# Editing a nanobody against mouse UPF0598 protein C8orf82 homolog

Target sequence: MWPPSGAVRNLALVLARSQRARTCSGVERVSYTQGQSPEPRTREYFYYVDHQGQLFLDDSKMKNFITCFKDLQFLVTFFSRLRPNHSGRYEASFPFLSLCGRERNFLRCEDRPVVFTHLLASDSESPRLSYCGGGEALAIPFEPARLLPLAANGRLYHPAPERAGGVGLVRSALAFELSACFEYGPSSPTVPSHVHWQGRRIALTMDLAPLLPAAPPP

Starting nanobody (VHH) sequence: EVQLVESGGGVVQPGGSLRLSCAASGFTFSSYSLYWYRQAAGIERELIAVIRSGGSTVYYDSVKGRFTISRDNSENTMYLQMNSLRAEDTGLYYCATYDYSSGYWETDYWGQGTLVTVSS

Folding the sequences together gives this model.
């Protein structure tokens, strides 16, 4: 029998440690304890999402497809409540926060907090991209015109919910499948100009570029 | 049930060759793209090669020109021919396939991996 609910109670620690690095302005390293309780009835947990869209405890020693969180209800709750971290705590190291009751779930990312993993079938006209293993519950309309291939890192990006940073990463396997649809312009063999999708030739808008790390200047 | 089983890993000297196999069952093999990943200790898992259902292939720059992916649909087996091996090719090699239409982790299928060690 597989585990019951998607709650994060299995990850709570009995002992909590205060993380009051109030006066540090220099080189002091940020530290934490999973399940720490900086104030009564509050618990703090620390997570990492990789470039494949898999979610882990940040301090997990082994991060691969076997050890990632897979419980659907937990993943949907986690990512649907994701927002920028403006809590005053760990903002430099953990730019995002998922709030679940009195639990503060801090998130840092290899690339983006939203990683599109699947392209869901629809009524053939409006396919949807789903992210982080969440199926239809974590999905948005696919917008082929707004795909952004970034030559600097060889990765592919797509619009994501604004609350989660506005732009998401397309995981490598899905990006390769989609890359078969790209058409390259005469001026650059590394930057596509169009995408061919469902029989249509669509010009790429490139409007996501300001939201991503700057490419090295030519 | 879907299964992917890698084999062919081992210890080899730099400049050597190995051929990895990924035996598949439990799905219509010819209809799916297949993927090779590798993961060195302490490093994120990386995609290195893809062979699509139609037979076209894509390689990451780190392996291009040295590795060749192929598939035999009659034997439900994918291969990775690795030539001119280097120390940085050391790692655990996984094959994978995906059902992109479902959106759930349970429909991403992975082998358990085969270890390749390149050492002098």
């Amino acid at each position: 029998m597989w585990p019951p609910s998607g709650a994060v109670r299995n990850l709570a620690l009995v002992l909590a440690r205060s993380q009051r690095a109030r006066t540090c302005s220099g080189v002091e390293r940020v530290s934490y304890t999973q399940g720490q309780s900086p104030e009564p009835r509050t618990r703090e947990y620390f997570y990492y999402v990789d470039h494949q869209g898999q979610l882990f405890l940040d301090d997990s020693k082994m991060k691969n497809f076997i050890t990632c969180f897979k419980d659907l209800q937990f993943l949907v709750t986690f990512f649907s409540r994701l927002r920028p971290n403006h809590s005053g705590r760990y903002e430099a190291s953990f730019p995002f926060l998922s709030l679940c009751g009195r639990e503060r779930n801090f998130l840092r990312c290899e690339d983006r907090p939203v990683v599109f993993t699947h392209l869901l079938a629809s009524d053939s006209e409006s396919p949807r991209l789903s992210y982080c293993g969440g199926g239809e519950a974590l999905a948005i309309p696919f917008e082929p015109a707004r795909l952004l291939p970034l030559a600097a890192n060889g990765r592919l990006y797509h619009p994501a919910p604004e609350r989660a940073g506005g732009v998401g990463l397309v995981r490598s396997a899905l990006a390769f499948e989609l890359s078969a649809c790209f058409e390259y312009g005469p001026s650059s063999p590394t930057v596509p100009s169009h995408v061919h999708w469902q029989g249509r030739r669509i010009a790429l808008t490139m409007d996501l570029a300001p939201l991503l790390p700057a490419a090295p200047p030519p | 049930e879907v299964q992917l089983v890698e084999s062919g890993g081992g210890v080899v000297q730099p400049g050597g060759s190995l051929r990895l196999s990924c035996a598949a069952s439990g799905f219509t093999f010819s209809s799916y793209s297949l993927y090779w990943y590798r993961q060195a200790a302490g490093i994120e898992r990386e995609l290195i090669a893809v062979i699509r259902s139609g037979g076209s292939t894509v390689y990451y720059d780190s392996v291009k020109g040295r590795f060749t992916i192929s598939r035999d649909n009659s034997e439900n087996t994918m291969y990775l021919q690795m030539n001119s091996l280097r120390a940085e090719d050391t790692g655990l090699y996984y094959c994978a396939t995906y059902d992109y239409s479902s959106g759930y982790w349970e429909t991403d299928y992975w082998g358990q991996g085969t270890l390749v060690t390149v050492s002098s």

The site on this mouse protein includes a helix bearing Ala173, Phe176 and Glu177, with Arg171 just before it, a strand around His118, and loops holding Phe65 and Gly135. All three of the binder's complementarity-determining regions (CDRs) meet the helix, CDR3 also reaches the strand, and the framework covers the target's Phe65.

Numbering is sequential along each chain and follows no antibody scheme. All structures and binding outcomes here are computed rather than measured. Each trial edits the baseline, meaning the best design so far.

## Trial 1: Arg52Lys

Problem. In CDR2, Arg52 forms a salt bridge with target Glu177 and a hydrogen bond to the backbone of target Phe176. Does Arg52Lys enhance predicted affinity over the baseline?

Solution. No, predicted affinity is greatly diminished, and Arg52 stays. The variant cannot be placed reliably on the target. Lysine keeps the charge, but probably cannot serve both partners as arginine's broad guanidinium group does.

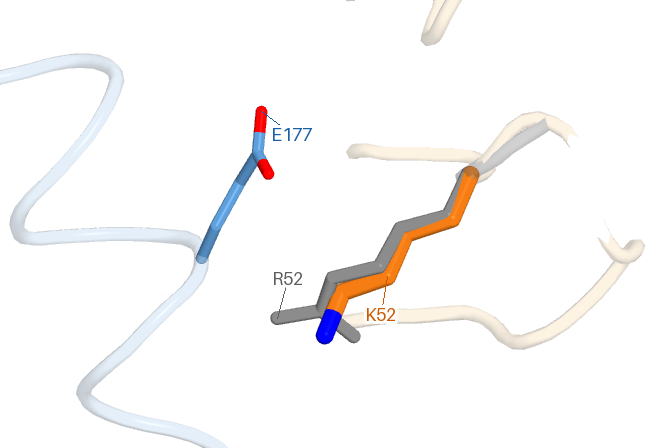
Arg52Lys overlaid near target Glu177, with the old side chain gray, the new one orange and target residues blue. Throughout, dashed lines are the polar contacts of just the one model drawn; the description keeps to bonds found in a majority of the models.

## Trial 2: Trp105Met

Problem. Trp105 of CDR3 nestles among the target's Gly53, Gln54, Lys70, Thr117, Cys132 and Gly133, hydrogen-bonding to the Cys132 backbone. Would Trp105Met disrupt binding?

Solution. Yes, modelled binding is severely disrupted, so the edit is dropped. No dependable complex emerges. Flexible methionine likely fills this space poorly, and its side chain has no hydrogen-bond donor.

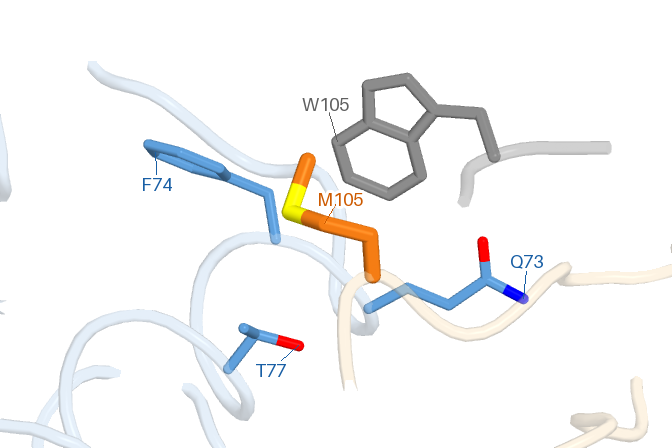
Trp105Met in overlay, with target Gln73, Phe74 and Thr77.

## Trial 3: Val58Asn

Problem. Val58 of CDR2 rests against target Phe176. Does Val58Asn compromise recognition?

Solution. No, predicted recognition improves, and the edit joins the baseline. Asn58 still meets Phe176, while binder Leu47 gains contact with target Ala173 and binder Arg52 hydrogen-bonds to target Ser179. The polar side chain may let its neighbours settle closer to the helix.

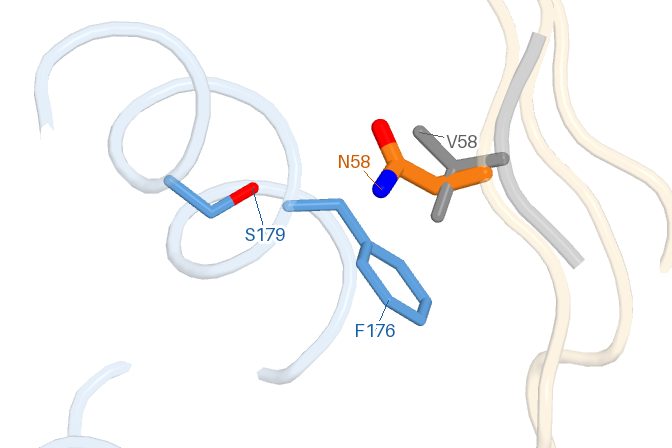
Val58Asn beside target Phe176 and Ser179.

## Trial 4: Ser102Phe

Problem. Ser102 of CDR3 only grazes target Leu120 and Gly135. Is Ser102Phe a good or bad idea for binding?

Solution. A bad idea: predicted binding drops sharply, and serine stays. The binder's placement becomes uncertain. A phenyl ring may be too bulky for this turn of the loop, although the contacts do not establish that.

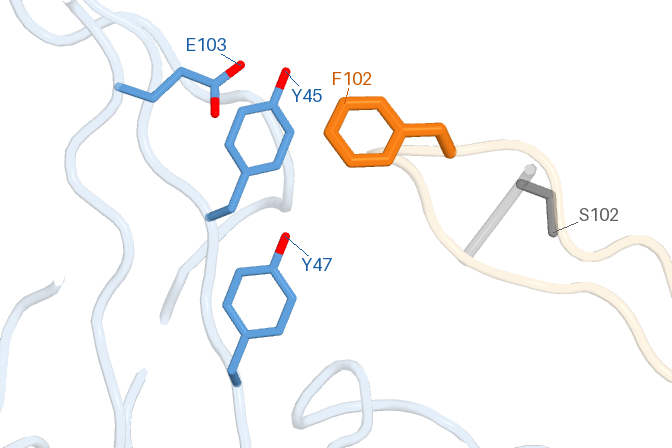
Ser102Phe in overlay, with target Tyr45, Tyr47 and Glu103.

## Trial 5: Asp108Lys

Problem. Asp108 of CDR3 hydrogen-bonds to target His118 and forms a salt bridge with target Arg171. How does Asp108Lys affect recognition?

Solution. Predicted recognition suffers badly, so Asp108 remains. No trustworthy binding arrangement is found. Reversing the charge presumably turns attraction to Arg171 into repulsion.

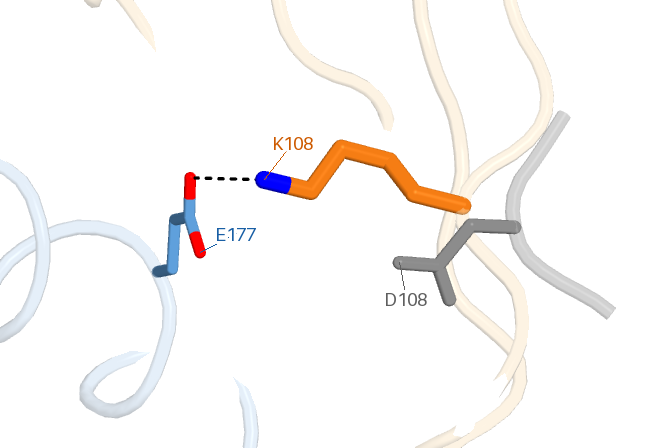
Asp108Lys in overlay, with target Glu177.

## Trial 6: Tyr98Trp

Problem. Tyr98 of CDR3 lies against target Arg171 and Ala173. Assume Tyr98Trp is introduced. Is binding predicted to drop?

Solution. Yes, it is predicted to drop steeply, and the edit is set aside. Tryptophan touches the same residues, but binder Ser33, Glu44 and Arg52 lose hydrogen bonds to target Glu177, His51 and Ser179, respectively. New framework contacts through Ile43 and Arg45 do not compensate. The larger ring probably nudges the binder out of alignment.

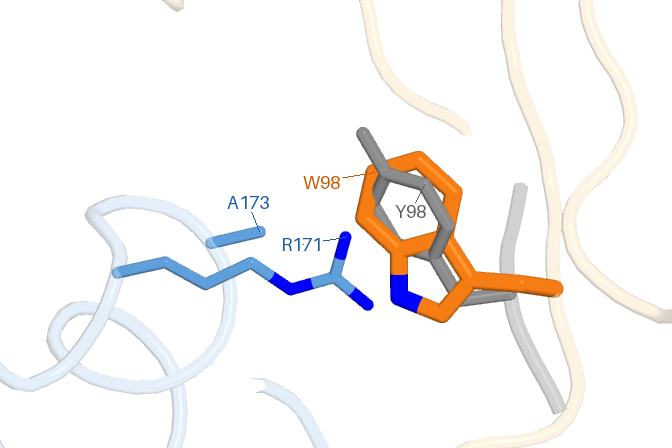
Tyr98Trp beside target Arg171 and Ala173.

## Trial 7: Trp105His

Problem. The binder's Trp105 occupies the pocket that includes target Gln54, Lys70 and Thr117, bonding to the Cys132 backbone there. Does Trp105His enhance predicted affinity over the baseline?

Solution. No, predicted affinity is much diminished, and Trp105 stays. The variant has no well-defined position on the target. Histidine is aromatic and can donate a hydrogen bond, so this result and methionine's together suggest that the pocket needs the full size and reach of an indole ring.

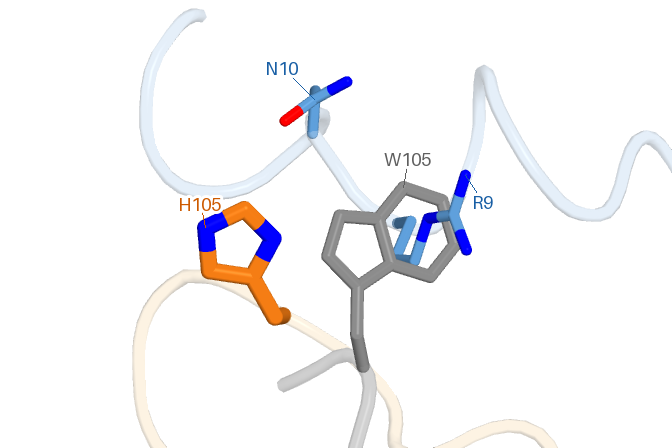
Trp105His in overlay, with target Arg9 and Asn10.

## Trial 8: Tyr59Met

Problem. Tyr59 of CDR2 makes only glancing contact with target Phe176. Would Tyr59Met disrupt binding?

Solution. Yes, computed binding is heavily disrupted, and tyrosine is kept. The complex cannot be modelled with confidence. So faint a contact does not explain the loss; the ring may instead support the nanobody's own structure.

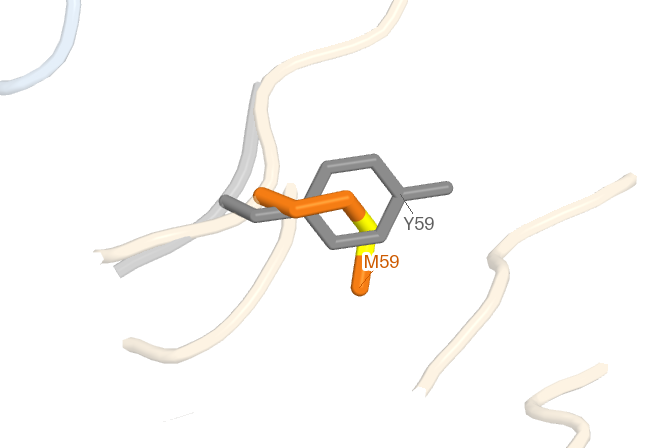
Tyr59Met in overlay, with no target residue near enough to draw.

## Trial 9: Tyr98Phe

Problem. The binder's Tyr98 presses against target Arg171 and Ala173. Does Tyr98Phe, which removes its hydroxyl, compromise recognition?

Solution. No, recognition is predicted to improve, and Phe98 enters the baseline. It touches the same residues, so the contacts alone give no explanation. Perhaps a six-membered ring fits where tryptophan crowds, and phenylalanine avoids burying a hydroxyl that has no bonding partner on the target.

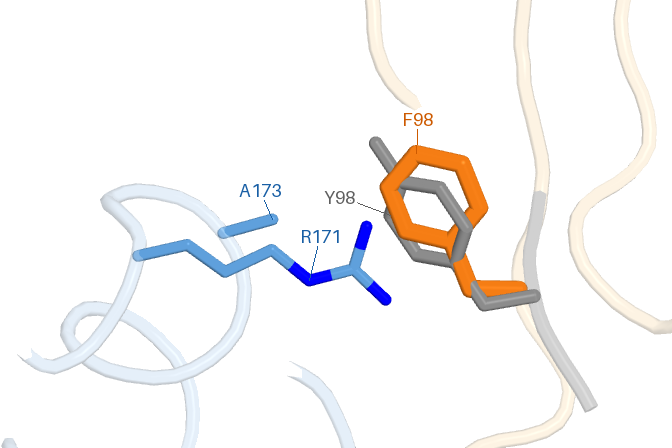
Tyr98Phe beside target Arg171 and Ala173.

## Trial 10: Val50Ala

Problem. Val50 of CDR2 sits against target Phe176. Is Val50Ala a good or bad idea for binding?

Solution. A good idea: predicted affinity rises, and the edit is carried forward. Ala50 still touches Phe176, which gains contact with binder Tyr35 and Arg52 while losing binder Leu47. The smaller side chain plausibly lets the target's ring seat more deeply. The gain comes even though binder Glu44 now lies near the like charge of target Asp50.

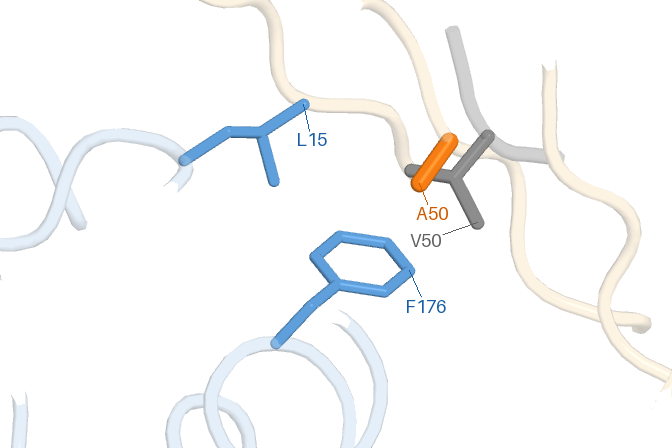
Val50Ala with target Leu15 and Phe176.

## Trial 11: Gly103Leu

Problem. Gly103 of CDR3 shares a backbone hydrogen bond with target Gly135. What does Gly103Leu do to recognition?

Solution. Modelled recognition suffers, so glycine stays. Leucine touches target His118, Leu119, Leu120, Ser130, Gly135 and Glu136, and its backbone bonds to Ser130. However, the original bond to Gly135 disappears, binder Tyr100 loses hydrogen bonds to the backbones of target Leu119 and Ala173, and binder Arg52 loses its salt bridge with target Glu177. The added bulk seems to displace interactions worth more than the new packing.

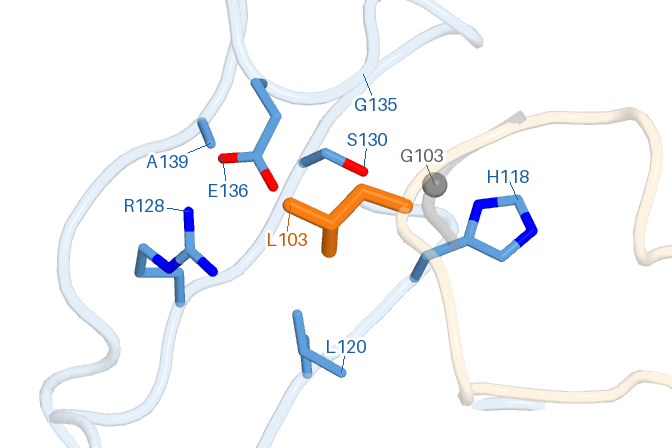
Gly103Leu among target His118, Leu120, Ser130, Gly135 and Glu136.

## Trial 12: Ser101Ile

Problem. Ser101 of CDR3 brushes target Leu119, Leu120 and Ala121. Suppose Ser101Ile is introduced. Is binding predicted to drop?

Solution. Yes, a large drop is predicted, and the baseline is unchanged. No convincing bound geometry appears. Although these target residues are hydrophobic, isoleucine may be too large for the gap beside them.

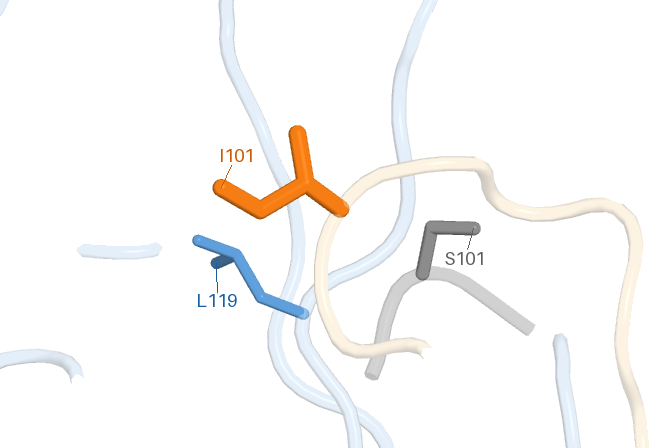
Ser101Ile in overlay, with target Leu119.

## Trial 13: Ser101Val

Problem. The binder's Ser101 again starts in light contact with target Leu119 through Ala121. Does Ser101Val enhance predicted affinity over the baseline?

Solution. No, predicted affinity is comparable, and serine stays. Valine touches target Trp2 and Ala121. Binder Ile43 and Glu44 gain contacts around target Ala21, while binder Arg45 leaves target Phe65. Valine is branched and hydrophobic like isoleucine, so isoleucine's extra carbon may be what exceeds the available room.

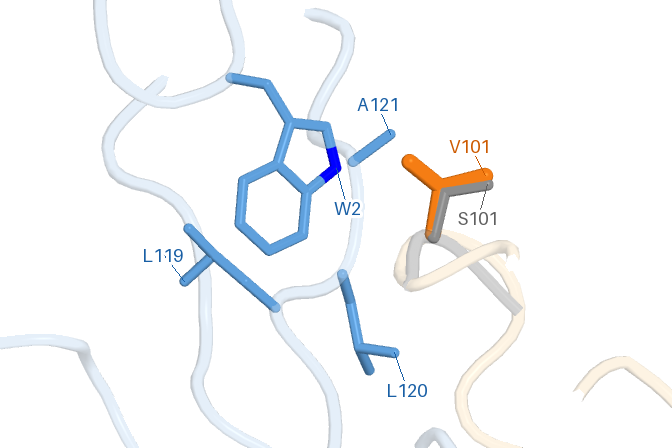
Ser101Val with target Trp2, Leu119, Leu120 and Ala121.

## Trial 14: Ser56Trp

Problem. Ser56 of CDR2 just reaches target Phe176. Would Ser56Trp disrupt binding?

Solution. No, predicted binding looks undisturbed, but without a gain the edit is not kept. Tryptophan contacts target Leu11, Phe176, Ser179 and Ala180, and the framework picks up target Gln19. Meanwhile, binder Arg52 loses hydrogen bonds to target Phe176 and Ser179, and binder Tyr100 loses its backbone bond to target Leu119. The gains and losses appear to cancel.

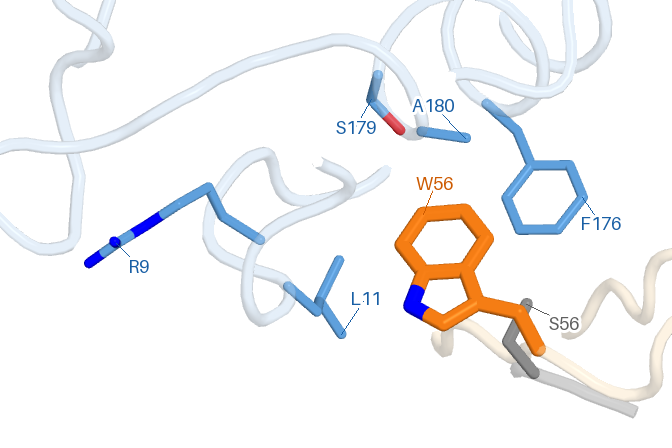
Ser56Trp with target Arg9, Leu11, Phe176, Ser179 and Ala180.

## The design with Val50Ala, Val58Asn and Tyr98Phe

The best design in this series combines these three edits. It has a confidently modelled interface and is predicted to bind far better than the start.

Final sequence: EVQLVESGGGVVQPGGSLRLSCAASGFTFSSYSLYWYRQAAGIERELIAAIRSGGSTNYYDSVKGRFTISRDNSENTMYLQMNSLRAEDTGLYYCATFDYSSGYWETDYWGQGTLVTVSS

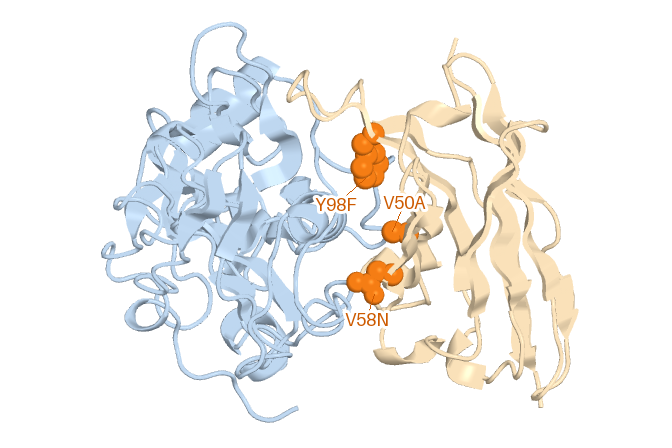
The whole final complex, with the target pale blue, the binder pale orange and its Ala50, Asn58 and Phe98 side chains as orange spheres.

## What this target wants from a binder

The predictions favor tryptophan at binder position 105 to fill the pocket by target Cys132, arginine at 52 to pair with target Glu177, and aspartate at 108 to pair with target Arg171. Along the helix they favor alanine at 50 and asparagine at 58 around target Phe176, and phenylalanine at 98 against target Arg171 and Ala173. Binder Ser33, Tyr35 and Tyr100 also engage the helix, and binder Arg45, Tyr94 and Trp110 cover target Phe65, but these positions are untested.

Small residues are favored at binder positions 101 to 103, with valine tolerated at 101, and Tyr59 is worth keeping despite its slight contact. Position 56 accepts tryptophan without benefit. The predictions argue against smaller substitutes for Trp105, lysine at 52 or 108, a larger ring at 98, and extra packing that costs existing hydrogen bonds and salt bridges.